The binder covers a largely helical patch on barrier-to-autointegration factor from Endopterygota, where exposed hydrophobic side chains lie within a rim of charged ones. The binder itself is a helical minibinder of 89 residues, and it faces this patch with its first and third helices. All structures and binding effects described here are computed predictions, not laboratory measurements.

Target sequence: MSSTSKKHRNFIAEPIRGKRVTELPGIGETLGERLSGRGYNTADKVLGQYLVMDRDRRSFERFLRKNCNANSKQVSDCYNGLDTWSKEFL

Starting binder: SRRRLVEMAQRPPTASDVEVLLREIWRSPELQREAPYLLYFFVGALPPGQLPGAAEVLREGLREAERRGMSAEVVEAIRSALREVEARL

Each design is made from the current lead, the best binder so far, and compared with it. The starting binder is the first lead.

## Design 1: R2->N

Binder R2, in helix 1, hydrogen bonds to the backbone of target L51 and lies against target D54 in a salt bridge, close to the like charge of target R55. The R2->N variant gives a predicted loss of affinity. Asparagine makes no lasting contact, probably because it lacks arginine's reach and charge. Binder S1 picks up a hydrogen bond and packing with target D54, apparently too little to compensate.

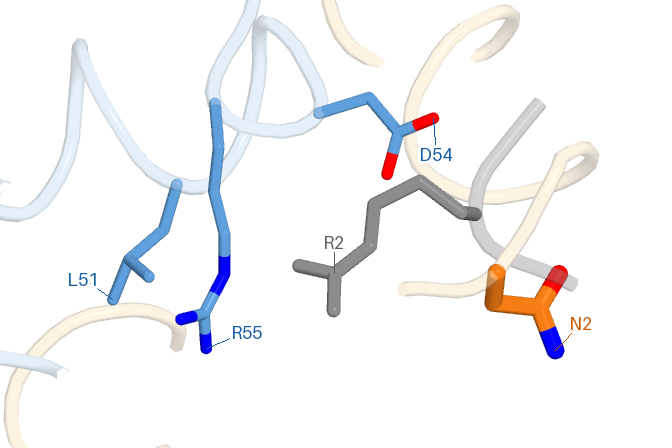
R2->N beside target L51, D54 and R55, with the old side chain gray, the new one orange and target residues blue. Throughout, dashed lines are the polar contacts of just the one model drawn; the discussion ignores those that don't recur across predictions.

## Design 2: E34->K

Binder E34, in helix 3, rests on target L51 and forms a salt bridge with target R55. Once E34->K is made, the binder is predicted to hold the target far more loosely. The complex has no reliable modelled arrangement, but a likely cause is that lysine turns attraction to R55 into repulsion.

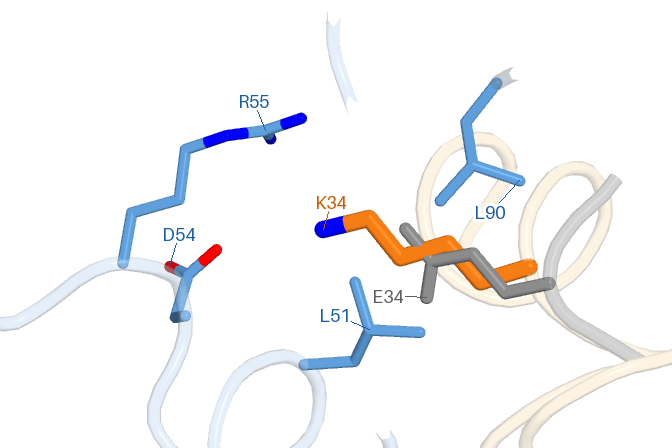
E34->K with target L51, D54, R55 and L90.

## Design 3: R2->L

Leucine now replaces the binder arginine that engages target L51 and D54. What R2->L produces is much weaker predicted binding. The binder cannot be placed with confidence. Since polar and hydrophobic replacements both fall short, arginine's long, charged side chain seems to matter here.

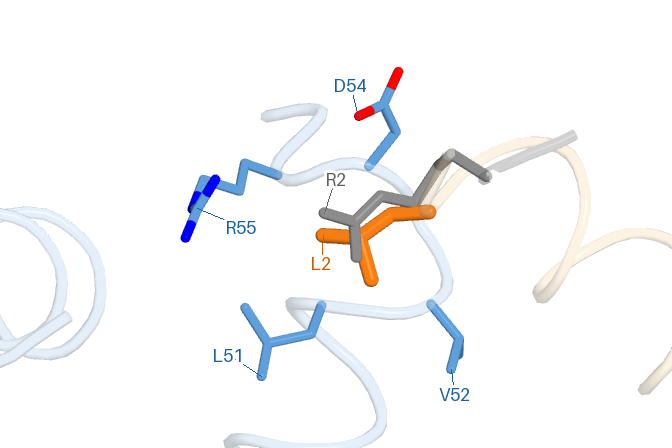
R2->L laid onto the lead's pose, with target L51, V52, D54 and R55.

## Design 4: R33->K

Binder R33, in helix 3, only grazes target L90. The predicted verdict on R33->K is essentially unchanged binding. Lysine settles against L90, but trading one flexible cation for another at the edge of the site probably matters little. The lead keeps arginine.

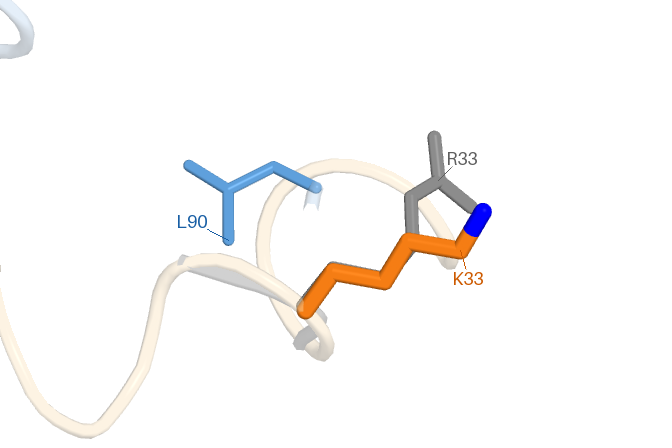
R33->K beside target L90.

## Design 5: E30->A

Binder E30, in helix 3, also forms a salt bridge with target R55. There is reason to expect that E30->A makes binding neither stronger nor weaker. Alanine has no steady partner, so this bridge looks dispensable, perhaps because binder E34 still pairs with the same arginine. The lead is unchanged.

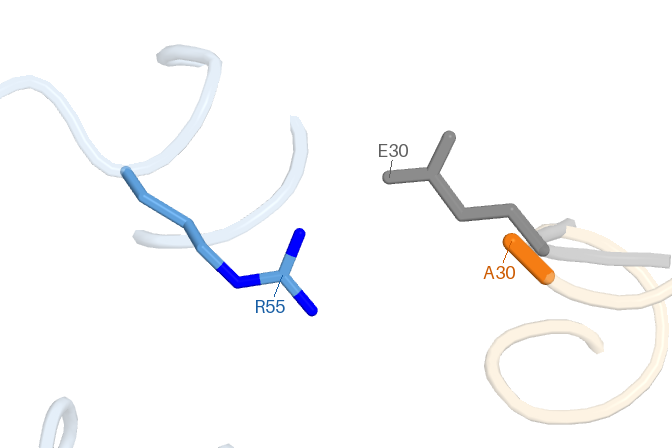
E30->A beside target R55.

## Design 6: A9->L

Binder A9, in helix 1, sits against target V52. For the modelled complex, A9->L is a strongly affinity-reducing change. No dependable pose emerges. Alanine probably fills a tight space, where leucine would push the helix away from the target.

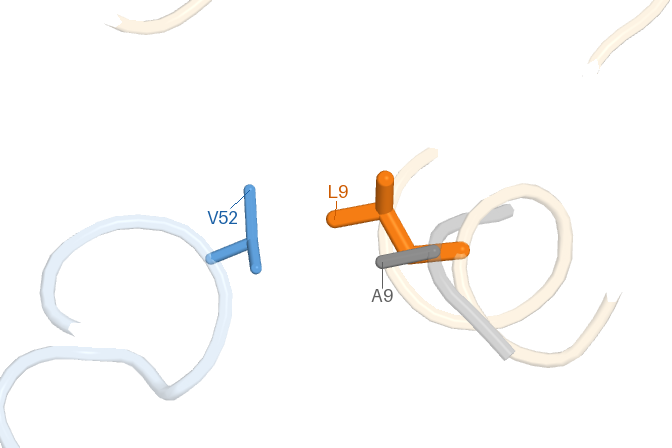
A9->L laid onto the lead's pose, with target V52.

## Design 7: E30->W

Tryptophan replaces binder E30, the glutamate paired with target R55. The E30->W variant brings a predicted affinity loss. The ring finds no stable contact. Alanine gives up the same salt bridge at no cost, so the penalty may come from tryptophan's bulk, though the contacts do not show how.

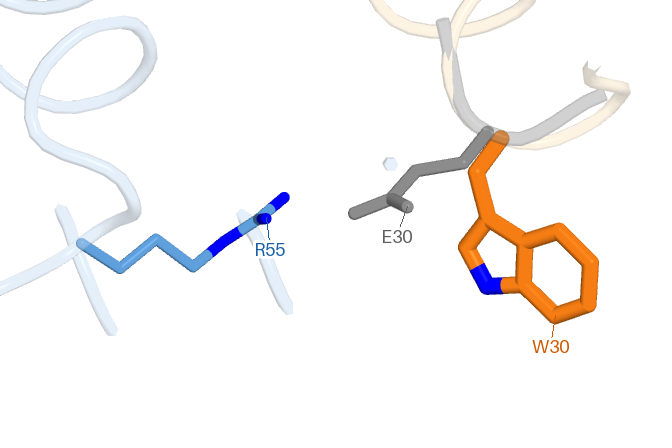
E30->W beside target R55.

## Design 8: R33->W

This substitution returns to binder R33, which brushes target L90. With R33->W in place, the binder is expected to bind more loosely. Tryptophan only skims target F89 and L90. Given that lysine is tolerated, the position may suit a flexible, charged side chain better than a large ring left unburied.

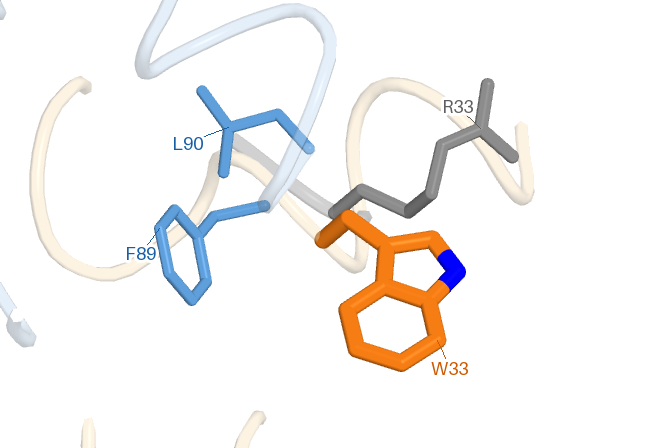
R33->W with target F89 and L90.

## Design 9: E30->Q

Glutamine keeps the shape of binder E30 but removes the charge that pairs with target R55. What E30->Q produces in the prediction is about the same binding. Glutamine lightly touches target R55 and L90, further evidence that this salt bridge contributes little. The substitution is not carried forward.

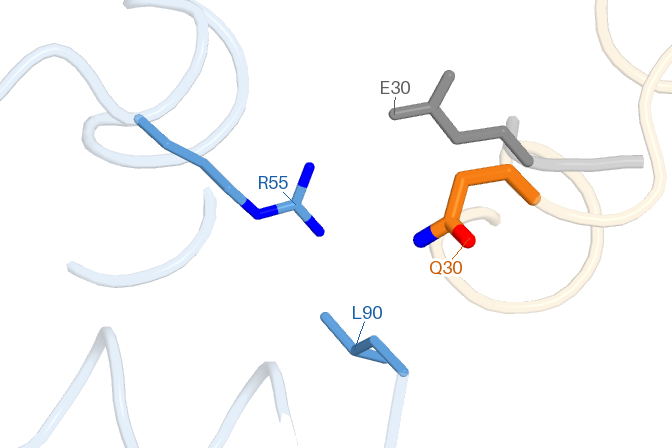
E30->Q with target R55 and L90.

## Design 10: A9->W and E34->I

Binder A9 contacts target V52, while binder E34 contacts target L51 and R55. The computed verdict on A9->W with E34->I is greatly reduced binding. The binder's placement is uncertain. Tryptophan may crowd V52, and isoleucine cannot form a salt bridge, but the two effects cannot be separated.

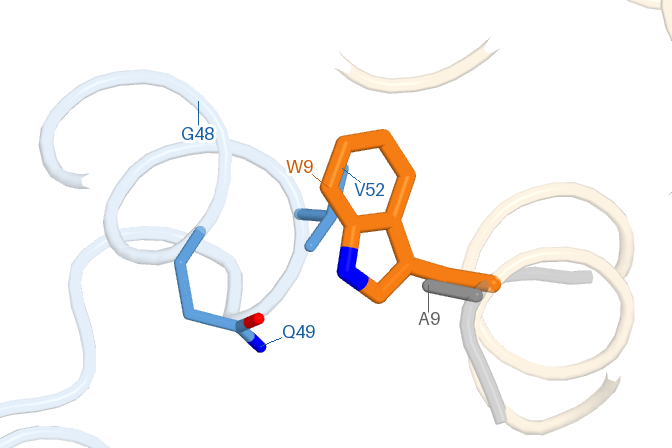
A9->W laid onto the lead's pose, with target G48, Q49 and V52.

## Design 11: E34->Q and Y40->A

Binder E34 bridges to target R55, and binder Y40, further along helix 3, lies against target D44 and K45. Together, E34->Q and Y40->A are expected to leave binding neither stronger nor weaker, and the lead stays. Glutamine keeps the packing on target L51 without the salt bridge, alanine makes no steady contact, and binder R2 is no longer near target R55. Unless the substitutions offset each other, neither the charge at binder position 34 nor the ring at 40 is essential.

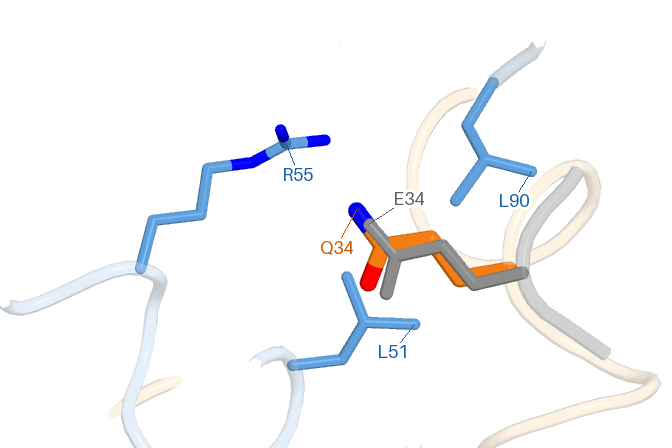
E34->Q with target L51, R55 and L90.

## Design 12: E34->D

Aspartate shortens binder E34, the partner of target L51 and R55, by one methylene. In the modelled complex, E34->D is a sharply affinity-reducing change. The salt bridge survives, but the packing on L51 goes and the binder shifts. Helix 1 gains contacts with target Q49, V52 and M53, while binder Y40 and F41 lose target K45 and Q49, respectively. Charge alone seems insufficient without the right reach.

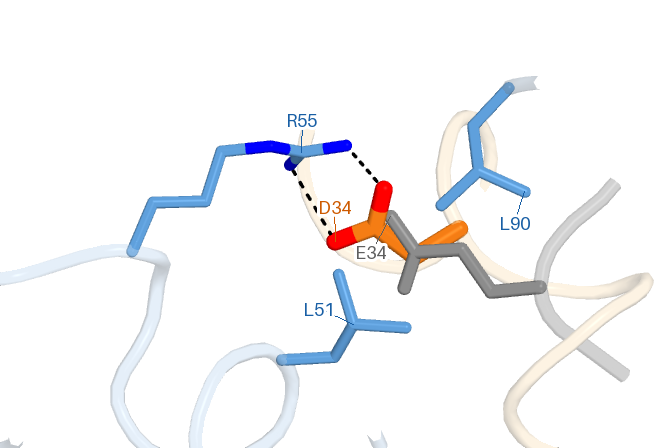
E34->D with target L51, R55 and L90.

## Design 13: V6->R

Binder V6, in helix 1, makes only glancing contact with target V52. The V6->R variant gives a predicted affinity gain. Arginine hydrogen bonds to target S59, although binder Y37 loses touch with target L51. The longer side chain probably helps by reaching a polar rim that valine cannot. This design becomes the current lead.

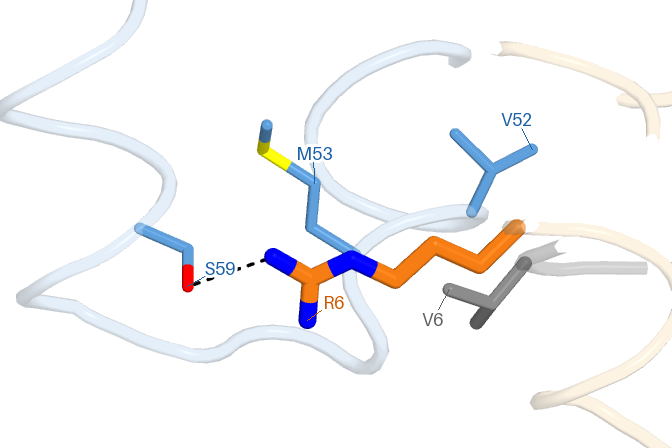
V6->R with target V52, M53 and S59.

## Design 14: E34->D alongside R6

In the new lead, binder E34 still meets target L51 and R55. Once E34->D is introduced, the binder is predicted to bind more loosely. This time aspartate keeps both contacts, and binder R6 and Y37 gain packing on target V52 and L51, respectively. However, binder A9 leaves target V52, and binder E30 nears the like charge of target D54. The shorter side chain may hold its partners only by pulling the interface out of register.

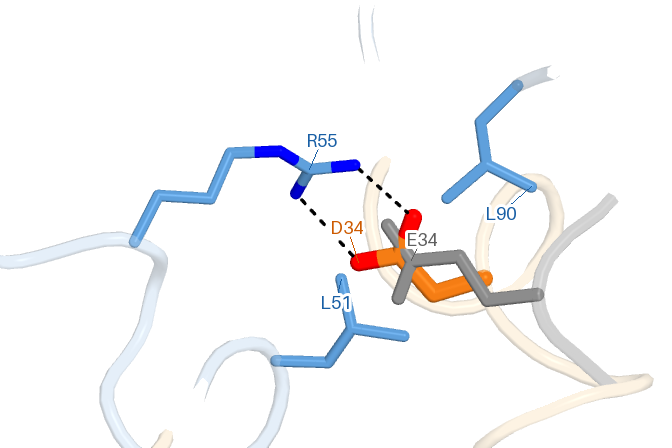
E34->D in the R6 lead, with target L51, R55 and L90.

## Design 15: Y37->E

Binder Y37, in helix 3, nestles among target I16, L47, W85 and L90. What Y37->E produces is weaker predicted binding. Glutamate forms a salt bridge with target R17 but retains only L47 from that cluster. Binder L5 gains target V52, binder Y40 loses target K45, and binder E30 approaches target D54. An ion pair is probably a poor exchange for an aromatic ring covering hydrophobic surface.

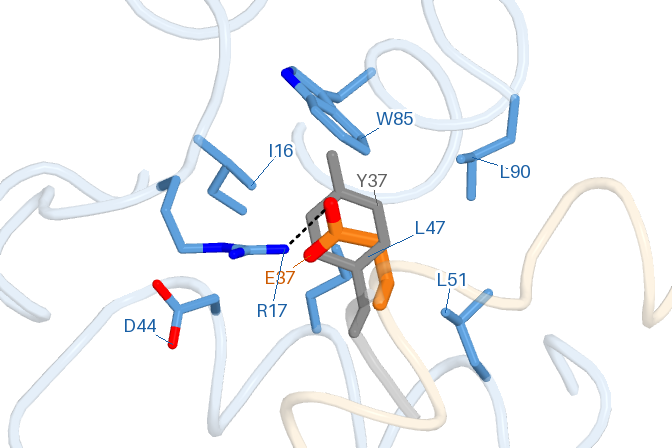
Y37->E with target I16, R17, L47, W85 and L90.

## Design 16: R6->I and Y40->A

Binder R6 hydrogen bonds to target S59, and binder Y40 leans on target D44 and K45. The verdict on R6->I with Y40->A is improved predicted binding. Isoleucine packs against target D54, and alanine against target D44. Binder Y37 adds target D44 and L51, and binder F41 reaches the target's own Y40. Target R55 loses both its bridge to binder E30 and its unfavorable closeness to binder R2. Helix 3 may be seating more snugly, but neither substitution can take the credit alone. Both enter the current lead.

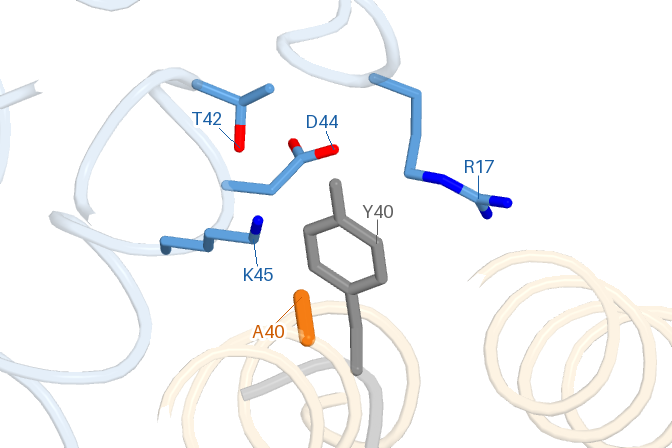
Binder Y40->A with target R17, T42, D44 and K45.

## Design 17: G44->N

Binder G44, in helix 3, scarcely reaches target K45. There is reason to expect that G44->N leaves binding about as strong as before. Asparagine packs against K45, as does binder A40, and hydrogen bonds to the backbone of target G39. Meanwhile binder R2 loses its polar bonds to target L51 and D54, and binder F41 loses target Y40. Gains and losses plausibly cancel, and the lead keeps glycine.

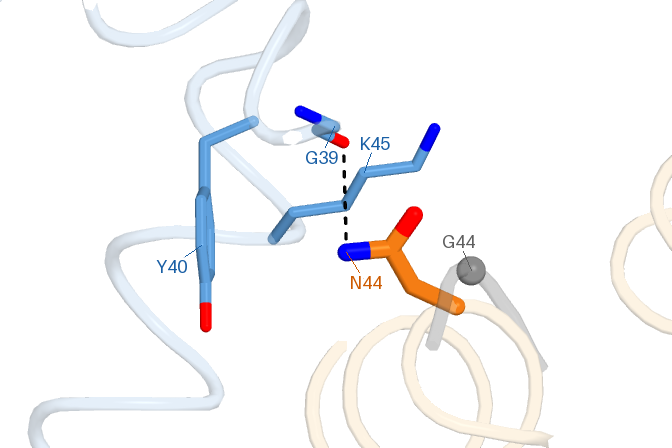
G44->N with target G39, Y40 and K45.

## Design 18: I6->M

Binder I6 rests against target D54. For the modelled complex, I6->M is an affinity-neutral change. Methionine only brushes target V52 and D54, and binder L38 and A40 lose their respective contacts with target L51 and D44. The contacts do not explain why this costs so little. Isoleucine stays.

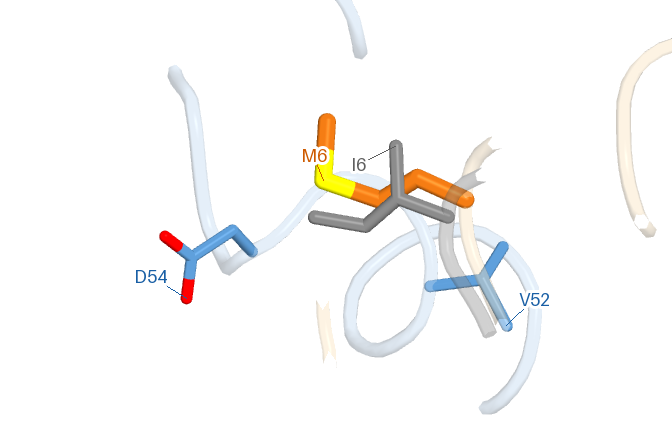
I6->M with target V52 and D54.

## Design 19: A45->Q

Binder A45, in helix 3, has no regular contact with the target. The A45->Q variant yields a predicted gain in affinity. Glutamine hydrogen bonds to the backbone of target R38 and lies against target Y40, while binder A40 gains target K45. Its length and amide group probably extend the interface onto surface that alanine cannot reach. The substitution is kept.

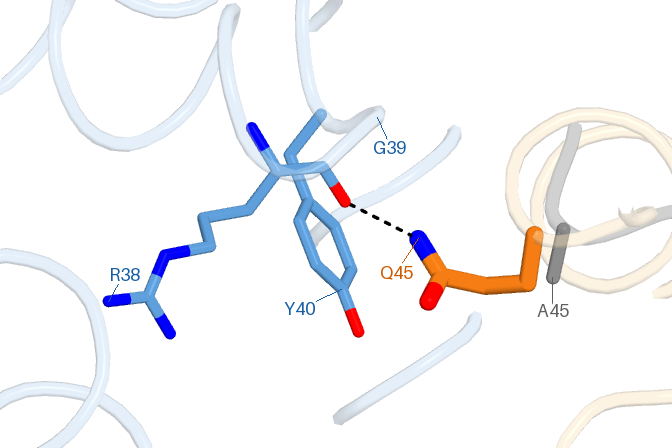
A45->Q with target R38, G39 and Y40.

## What this target wants

The best design overall is design 19, which carries V6->I, Y40->A and A45->Q and is predicted to bind far better than the start.

Final binder: SRRRLIEMAQRPPTASDVEVLLREIWRSPELQREAPYLLAFFVGQLPPGQLPGAAEVLREGLREAERRGMSAEVVEAIRSALREVEARL

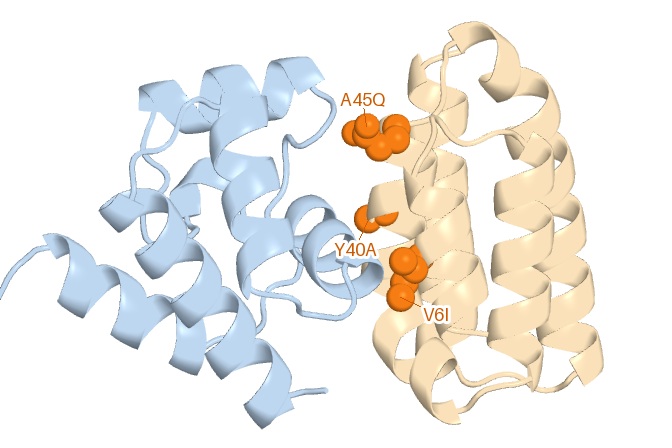
The final complex, with the target pale blue, the binder pale orange and side chains that differ from the start as orange spheres.

The predictions favor a hydrophobic center on binder helix 3. Aromatic Y37 covers target I16, L47, L51, W85 and L90, and glutamate is a poor replacement. Binder L38 meets target L51, and binder F41 spans target Y40, G48, Q49 and V52, though neither position is varied here. Binder position 34 does best with glutamate's length, reaching target L51 and R55. Glutamine appears tolerable there, whereas aspartate and lysine are disfavored.

On helix 1, the predictions favor small A9 against target V52, and isoleucine or methionine at position 6. Arginine outperforms asparagine and leucine at position 2 in the starting binder, although it is not among the final model's steady contacts.

At the rim, the models favor binder Q45 reaching the target backbone, accept alanine at binder position 40, and pair binder E84, in helix 5, with target K45. Binder positions 30 and 33 tolerate modest substitutions, but tryptophan is best avoided at both.